# Reshaping a nanobody interface on a glutaredoxin-domain protein

The target is a glutaredoxin domain-containing protein from Negativicutes. Glutaredoxins are small thiol-disulfide redox proteins. The binder is a nanobody, and its residues are numbered sequentially along the chain shown.

Target sequence: MVKVYSITVCPWCEKVKRYLKYRGIPYEEHNIEHDPAALEECRRISGDTIVPVTTADGKEYALSYDREKLDKILGITA
Starting binder sequence: QVQLQESGGGLVQAGGSLRLSCAASGTIGRIISMGWYRQAPGKERELVASIYSNGGTYYADSVKGRFTISRDNAKNTVYLQMNSLKPEDTAVYYCAVIAEDYYIPGAARMYWGQGTQVTVSS

Backbone model:
């Protein structure tokens, strides 16, 4: 399951979510402000408390709205 | 480099009041939100209150009507006015600031204070 780690007010998080919906990719959103487990997961995956972070396998991730990296981690080929 | 300086904690009797302050300084990007978390012994850290750059606020149900968050934009300082304190409010209170990252476009970073103890005695 694809996960997006986010915060409540986050225009770039919204861009990521719009792209995932456009590509028909189901995802879970995890708000690190309200969810201590999500905060720790985000730190473990990315090494930082930074958002947005998108991951499919909990190991590789895309930071911010990076379409090339998102496509790579999601296995999307043009 | 960002530093968060918390103050205002201490020991107070039930029914009393305290005001927490947290000043942000250093190389910090545009602030998106400032807020307060707390952690009691043996419990997970929880979000108590946040104030966002658009003026919106959030309060945990357990503190609504008793706590008020406010911000002084000129000083990059957030305040938590805590009234009608109860023993269950006893915790370490942490300031948290979320700001745009200076180096990474489209990313936001969360910064934490060192915490200040609040103890409410019966």
């Amino acid at each position: 399951m694809v996960k997006v780690y986010s915060i409540t007010v986050c225009p770039w998080c919204e861009k990521v979510k719009r792209y995932l919906k456009y590509r028909g990719i189901p995802y879970e959103e995890h708000n690190i402000e309200h969810d201590p487990a999500a905060l720790e997961e985000c730190r473990r995956i990315s090494g930082d408390t930074i958002v947005p972070v998108t991951t499919a396998d909990g190991k590789e991730y895309a930071l911010s709205y990076d379409r090339e990296k998102l496509d790579k981690i999601l296995g999307i080929t043009a | 480099q960002v530093q968060l300086q918390e103050s205002g904690g201490g020991l107070v009797q039930a029914g009393g009041s305290l005001r927490l302050s947290c000043a942000a300084s250093g190389t910090i990007g545009r602030i998106i939100s400032m807020g307060w978390y707390r952690q009691a012994p043996g419990k997970e850290r929880e979000l108590v209150a946040s104030i966002y750059s658009n003026g919106g606020t959030y309060y945990a149900d357990s503190v609504k009507g008793r706590f008020t968050i406010s911000r002084d934009n000129a000083k990059n300082t957030v305040y938590l006015q805590m009234n009608s304190l109860k023993p269950e409010d006893t915790a370490v209170y942490y300031c948290a600031v979320i700001a745009e990252d200076y180096y990474i476009p489209g990313a936001a970073r969360m910064y934490w204070g060192q915490g200040t103890q609040v103890t409410v005695s019966s």

The site on the target combines two helical stretches, which supply P11, W12, P36 and L39, with loops carrying I7, T8, V9, I32, E33, H34, D48, T49, I50, V51, P52, L63 and S64. It is largely greasy, with charge at E33 and D48.

In the starting design, CDR1 places I32 on I7 and V9 of the target. CDR2 sets Y52 on T8 and V9, and Y58 on H34. Framework residues Y37 and L47 flank E33 and H34. CDR3 does the most: I98 meets I7 and E33, I104 and A107 reach L63, R109 forms a salt bridge with D48, and the backbone from P105 to M110 hydrogen-bonds along S64, V51 and T49.

Both the structures and the binding outcomes below are computed estimates, drawn from predicted interfaces; nothing here has been measured. Each round starts from the incumbent, the best design so far.

## CDR3 beside I7, L63 and S64

Round 1 makes two changes in CDR3, I98->T and I104->L. Predicted affinity falls far below the incumbent's, so the starting design stays. The old I98 packs against the target's I7 and E33, and I104 against L63; the model places neither replacement reliably. Threonine is smaller and more polar than isoleucine, which probably suits I7 less well, but the round cannot separate the two changes.

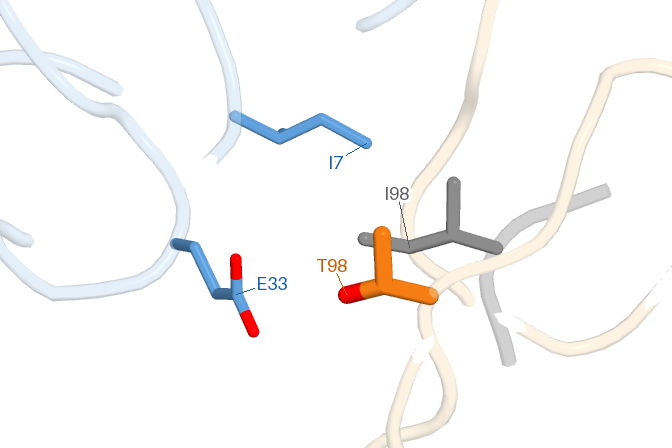
Close-up of I98->T near target residues I7 and E33, with the old side chain gray, the new one orange and the target's residues blue. Only one of the repeated predictions is pictured each time, with dashes for its possible hydrogen bonds; only those that persist from model to model count as bonds in the text.

Round 2 changes P105->I, also in CDR3. Predicted affinity is about the same, and the incumbent is kept. Both residues use their backbone to hydrogen-bond to the target's S64. Since that contact does not come from the side chain, the swap plausibly matters little.

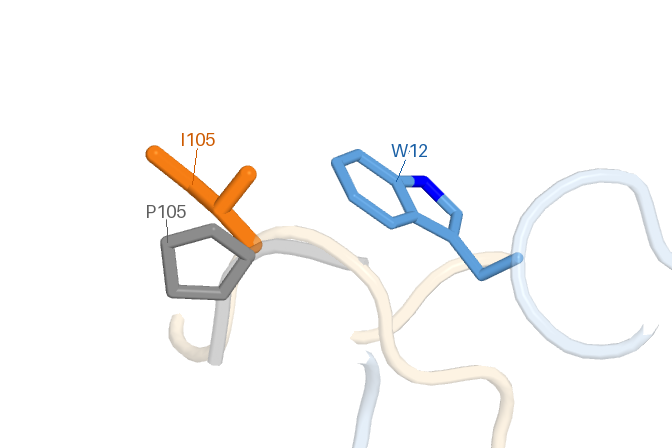
Close-up of P105->I near target residue W12.

Round 3 changes I104->S. The result is predicted to bind about as well as the incumbent, which remains in place. I104 packs on L63 of the target, whereas S104 has no lasting contact there. Elsewhere, the binder's I32 loses I7, while E100 gains W12 and D101 gains I50. These gains may offset the losses.

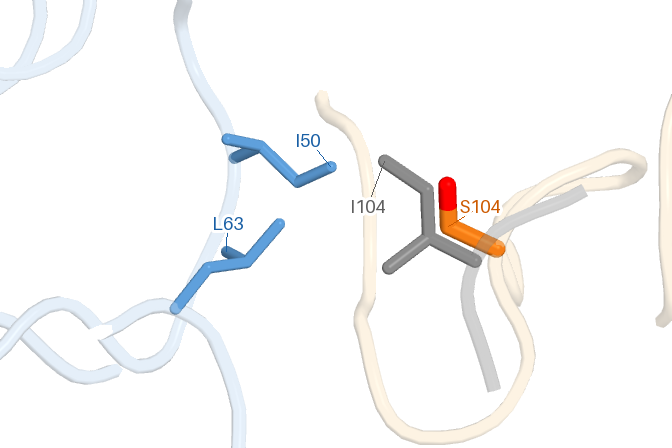
Close-up of I104->S near target residues I50 and L63.

## CDR2 at T8 and V9, CDR3 at D48

Round 4 pairs Y52->W in CDR2 with R109->V in CDR3. This is a far poorer predicted binder, and the incumbent holds. Y52 lies on T8 and V9, and R109 pairs with the target's D48; neither new side chain is placed with confidence. Valine has no charge to offer D48, a likely part of the loss, though the tryptophan's share is unknown.

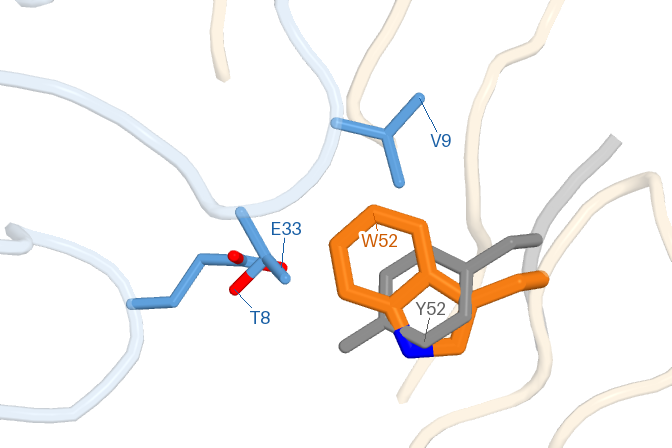
Close-up of Y52->W near target residues T8, V9 and E33.

## CDR1 beside I7 and V9

Round 5 changes I32->L in CDR1. Predicted affinity rises, and the leucine design becomes the incumbent. The contacts only partly explain this: I32 packs on I7 and V9, while L32 touches them only lightly. Its neighbor S33, however, gains a hydrogen bond to the target's E33, a polar contact that may help.

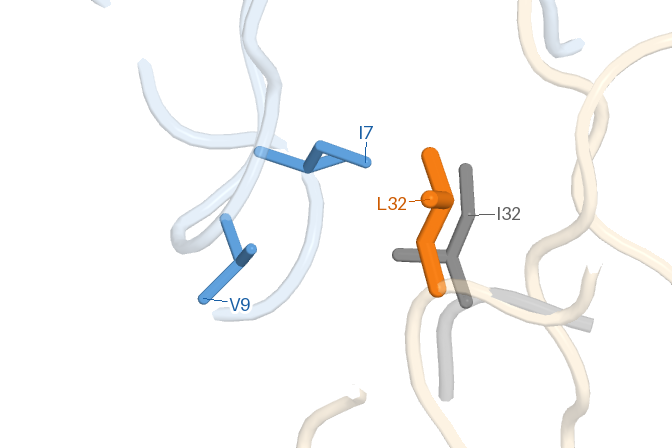
Close-up of I32->L near target residues I7 and V9.

## CDR3 along V51 and S64

Round 6 changes A108->P in CDR3. The design is predicted to bind about equally well, so the incumbent carries on. A108 makes a backbone-to-backbone hydrogen bond with the target's V51; P108 keeps it and adds side-chain packing on V51. L32 also gains P11, E100 a hydrogen bond to W12, and R109 packing on I50, but M110 loses its backbone-to-backbone bond with T49. Gains and loss may roughly cancel.

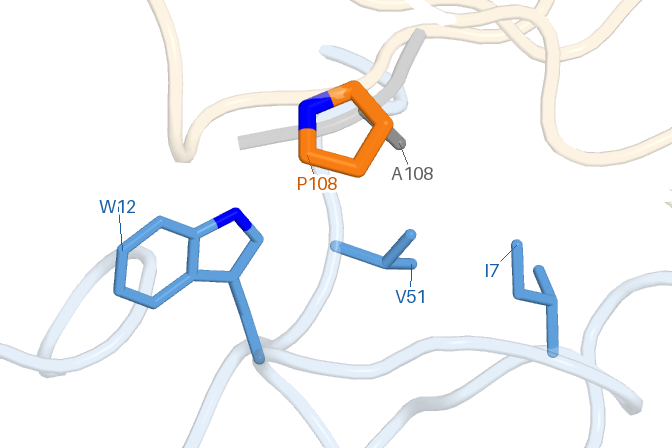
Close-up of A108->P near target residues I7, W12 and V51.

Round 7 tests P105->I again, now beside L32. Predicted affinity is once more essentially unchanged, and the incumbent stays. Here P105 only grazes S64, while I105 hydrogen-bonds to it through its backbone. That extra bond brings no clear predicted benefit.

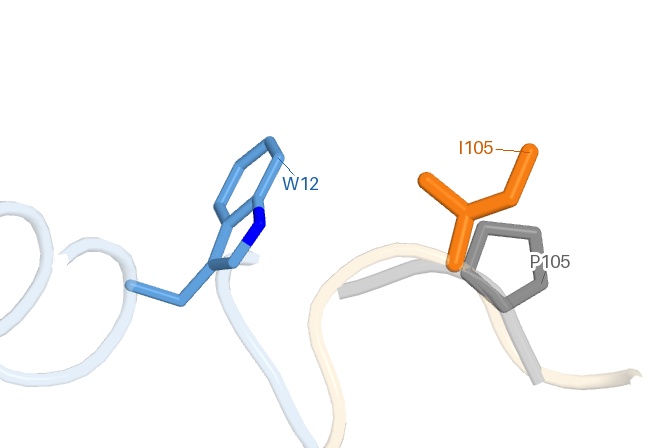
Close-up of P105->I near target residue W12.

## CDR2 at T8 and V9, CDR3 at T49 and L39

Round 8 combines Y52->Q in CDR2 with M110->N in CDR3. The pair is predicted to bind much more weakly, leaving the incumbent in place. Y52 covers T8 and V9; M110 packs on the target's L39 and bonds to T49 through its backbone. Neither replacement has a dependable modelled position. Both swap a large, largely nonpolar side chain for a polar amide, which probably fits these greasy contacts poorly.

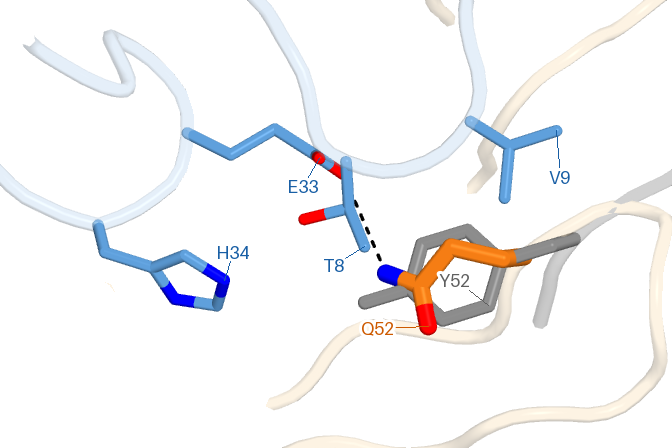
Close-up of Y52->Q near target residues T8, V9, E33 and H34.

## CDR3 between W12, S64 and V51

Round 9 changes G106->L in CDR3. It is a poorer predicted binder than the incumbent, which is retained. G106 has a backbone hydrogen bond to S64; L106 keeps it and adds packing on the target's W12. D101 and I104 also gain I50, and P105 a backbone bond to S64. The contacts therefore do not explain the drop.

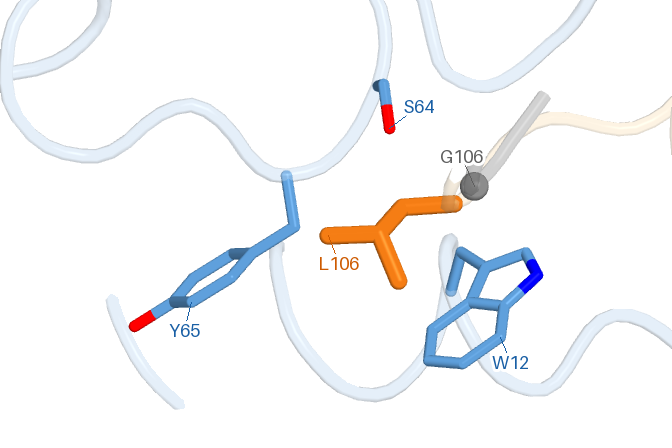
Close-up of G106->L near target residues W12, S64 and Y65.

Round 10 brings together G106->E and A108->T. Predicted affinity is far lower, and the incumbent stands. Both positions keep their backbone bonds, to S64 and V51, while E106 packs on W12 and T108 on V51. L32, P105 and R109 pick up contacts with P11, W12 and I50 respectively. Against that, A107 loses I50 and M110 loses L39, and this lost greasy packing may contribute.

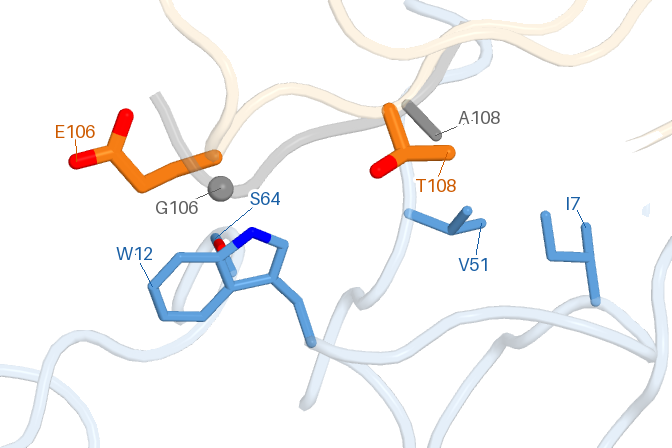
Close-up of A108->T and G106->E near target residues I7, W12, V51 and S64.

Round 11 joins A108->W with M110->E. The outcome is a much weaker predicted binder, so the incumbent is unchanged. A108 bonds to V51 and M110 to T49, both through the backbone, and M110 also packs on L39. The model cannot settle either new residue. A charged glutamate is probably a poor match for L39, but the tryptophan's effect is not isolated.

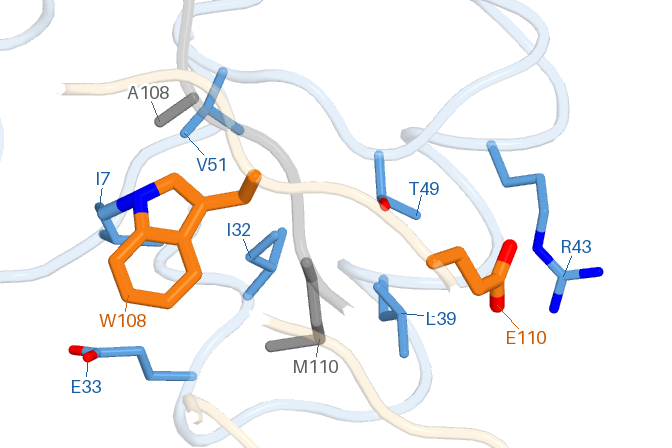
Close-up of A108->W and M110->E near target residues I7, I32, E33, L39, R43, T49 and V51.

Round 12 couples G106->L with A108->I. The double change is predicted to bind far worse, and the incumbent remains. L106 packs on W12 and keeps the backbone bond to S64; I108 packs on W12 and V51 and keeps its bond to V51. R109 also gains I50. With contacts only added, the picture gives no reason for the fall.

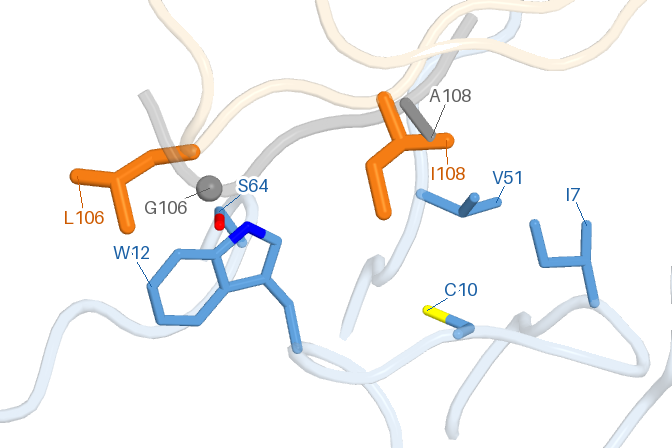
Close-up of A108->I and G106->L near target residues I7, C10, W12, V51 and S64.

Round 13 makes G106->E alone. Predicted affinity is level with the incumbent's, which is kept. E106 retains the backbone bond to S64, packs on W12 and forms a salt bridge with the target's K15, a sensible match of opposite charges that yields no clear predicted gain. Because this change alone is neutral, the large loss in round 10 points toward A108->T or its combination with E106.

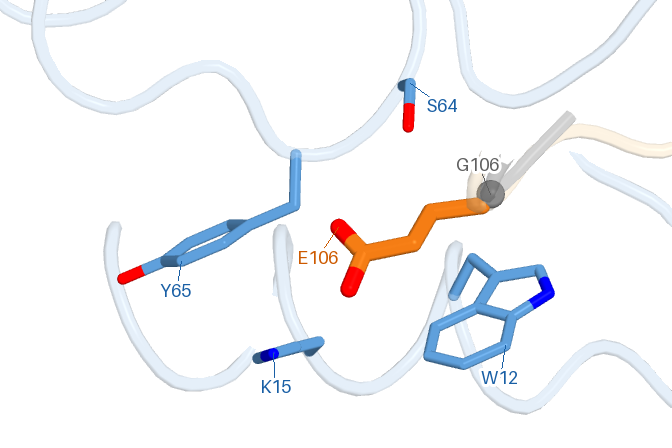
Close-up of G106->E near target residues W12, K15, S64 and Y65.

## CDR2 near V9, CDR3 near V51

Round 14 pairs S53->A in CDR2 with A108->F in CDR3. It is a far poorer predicted binder, and the incumbent survives. S53 only brushes V9, and A53 has no lasting contact. F108 keeps the backbone bond to V51 and packs on C10, P11 and W12, but S33 loses its hydrogen bond to E33 and M110 its packing on L39. The bulky ring may cost more than it contributes.

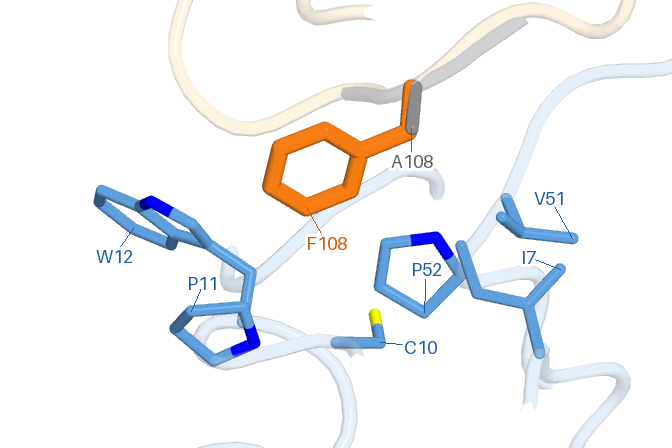
Close-up of A108->F near target residues I7, C10, P11, W12, V51 and P52.

Round 15 joins Y52->H in CDR2 with R109->E in CDR3. Predicted affinity drops sharply, and the incumbent is not replaced. Y52 sits on T8 and V9, and R109 pairs with D48; neither substitute has a trustworthy position. Glutamate would bring negative charge toward the negative D48, a probable source of repulsion, although H52 changes at the same time.

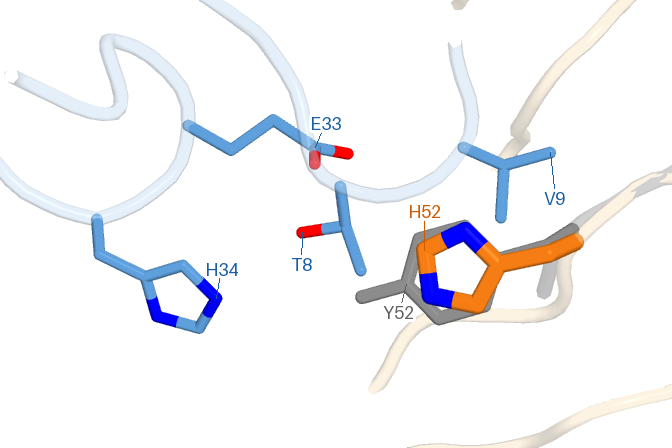
Close-up of Y52->H near target residues T8, V9, E33 and H34.

## CDR3 over I50 and L63

Round 16 combines D101->Y with A107->V, both in CDR3. The pair is predicted to bind more tightly and becomes the incumbent. Residue 101 has no lasting target contact before or after. A107 packs on I50, while V107 reaches I50, L63 and S64. R109 also gains packing on D48 and I50, and M110 on E33. The larger nonpolar valine plausibly fills this greasy patch better, but D101->Y is never tested alone.

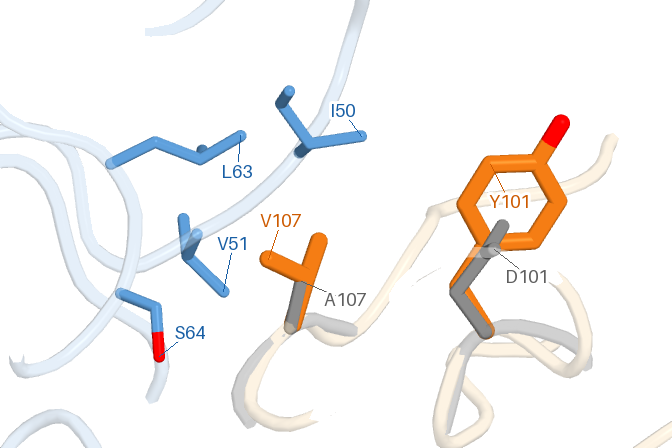
Close-up of A107->V and D101->Y near target residues I50, V51, L63 and S64.

## CDR2 at V9 and H34

Round 17 pairs N54->W with Y58->L, both in CDR2. Predicted affinity is far lower, and the incumbent keeps its place. Residue 54 barely meets V9 in either form. Y58 packs on the target's H34, but L58 only skims it. L32 also loses I7, L47 loses H34 and M110 loses L39. Replacing an aromatic ring with leucine probably weakens the H34 contact, though W54 may share the blame.

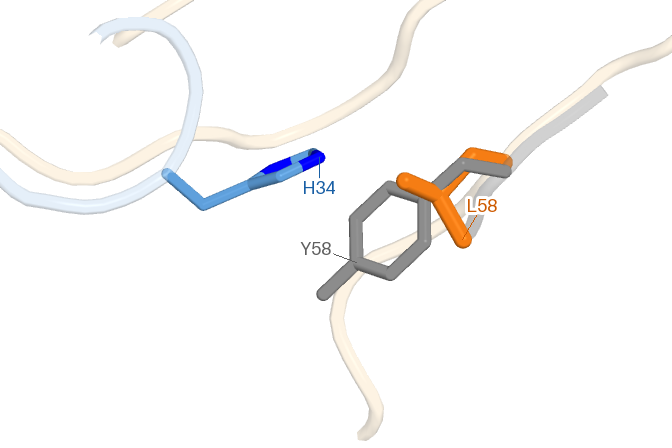
Close-up of Y58->L near target residue H34.

## The final interface and what the target wants

The overall best is the round 16 design, which carries I32->L, D101->Y and A107->V and is predicted to bind far better than the starting design.

Final binder sequence: QVQLQESGGGLVQAGGSLRLSCAASGTIGRILSMGWYRQAPGKERELVASIYSNGGTYYADSVKGRFTISRDNAKNTVYLQMNSLKPEDTAVYYCAVIAEYYYIPGVARMYWGQGTQVTVSS

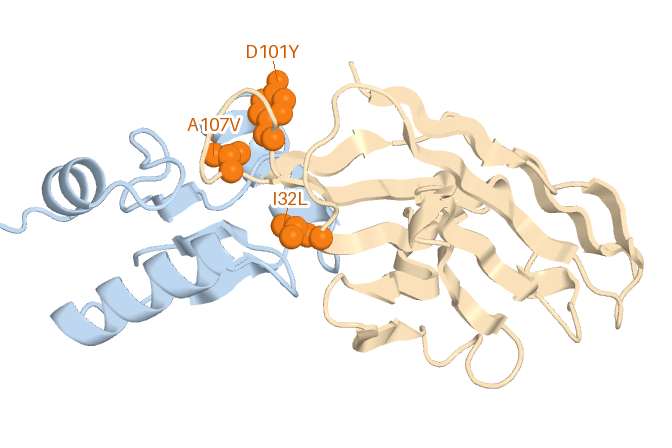
The whole final complex, with the target pale blue, the binder pale orange and the side chains that differ from the start shown as orange spheres.

The predictions favor a binder that covers I7, T8 and V9 with nonpolar and aromatic side chains. Leucine is preferred to isoleucine at position 32. Keeping I98 and Y52 is the safer choice: every design that changes either is predicted to be far worse, though always alongside a second change. Y58 on H34 deserves the same caution.

In CDR3, R109 suits D48 by charge, and both designs without it fare badly, again with Y52 changed too. M110 is best left nonpolar beside L39. Position 107 appears to welcome valine over I50 and L63, with the credit shared with D101->Y.

Position 108 calls for restraint. Proline is tolerated, while threonine, isoleucine, phenylalanine and tryptophan all appear in much poorer predicted designs, each with a partner change. At 106, glycine or glutamate is acceptable and leucine is disfavored. Positions 104 and 105 are more forgiving, accepting serine and isoleucine respectively.

The broader lesson is that added contacts do not guarantee a better prediction. What this target seems to want is a greasy, aromatic surface around I7 to V9, a positive charge at D48, and a CDR3 whose backbone stays bonded to T49, V51 and S64 without excess bulk.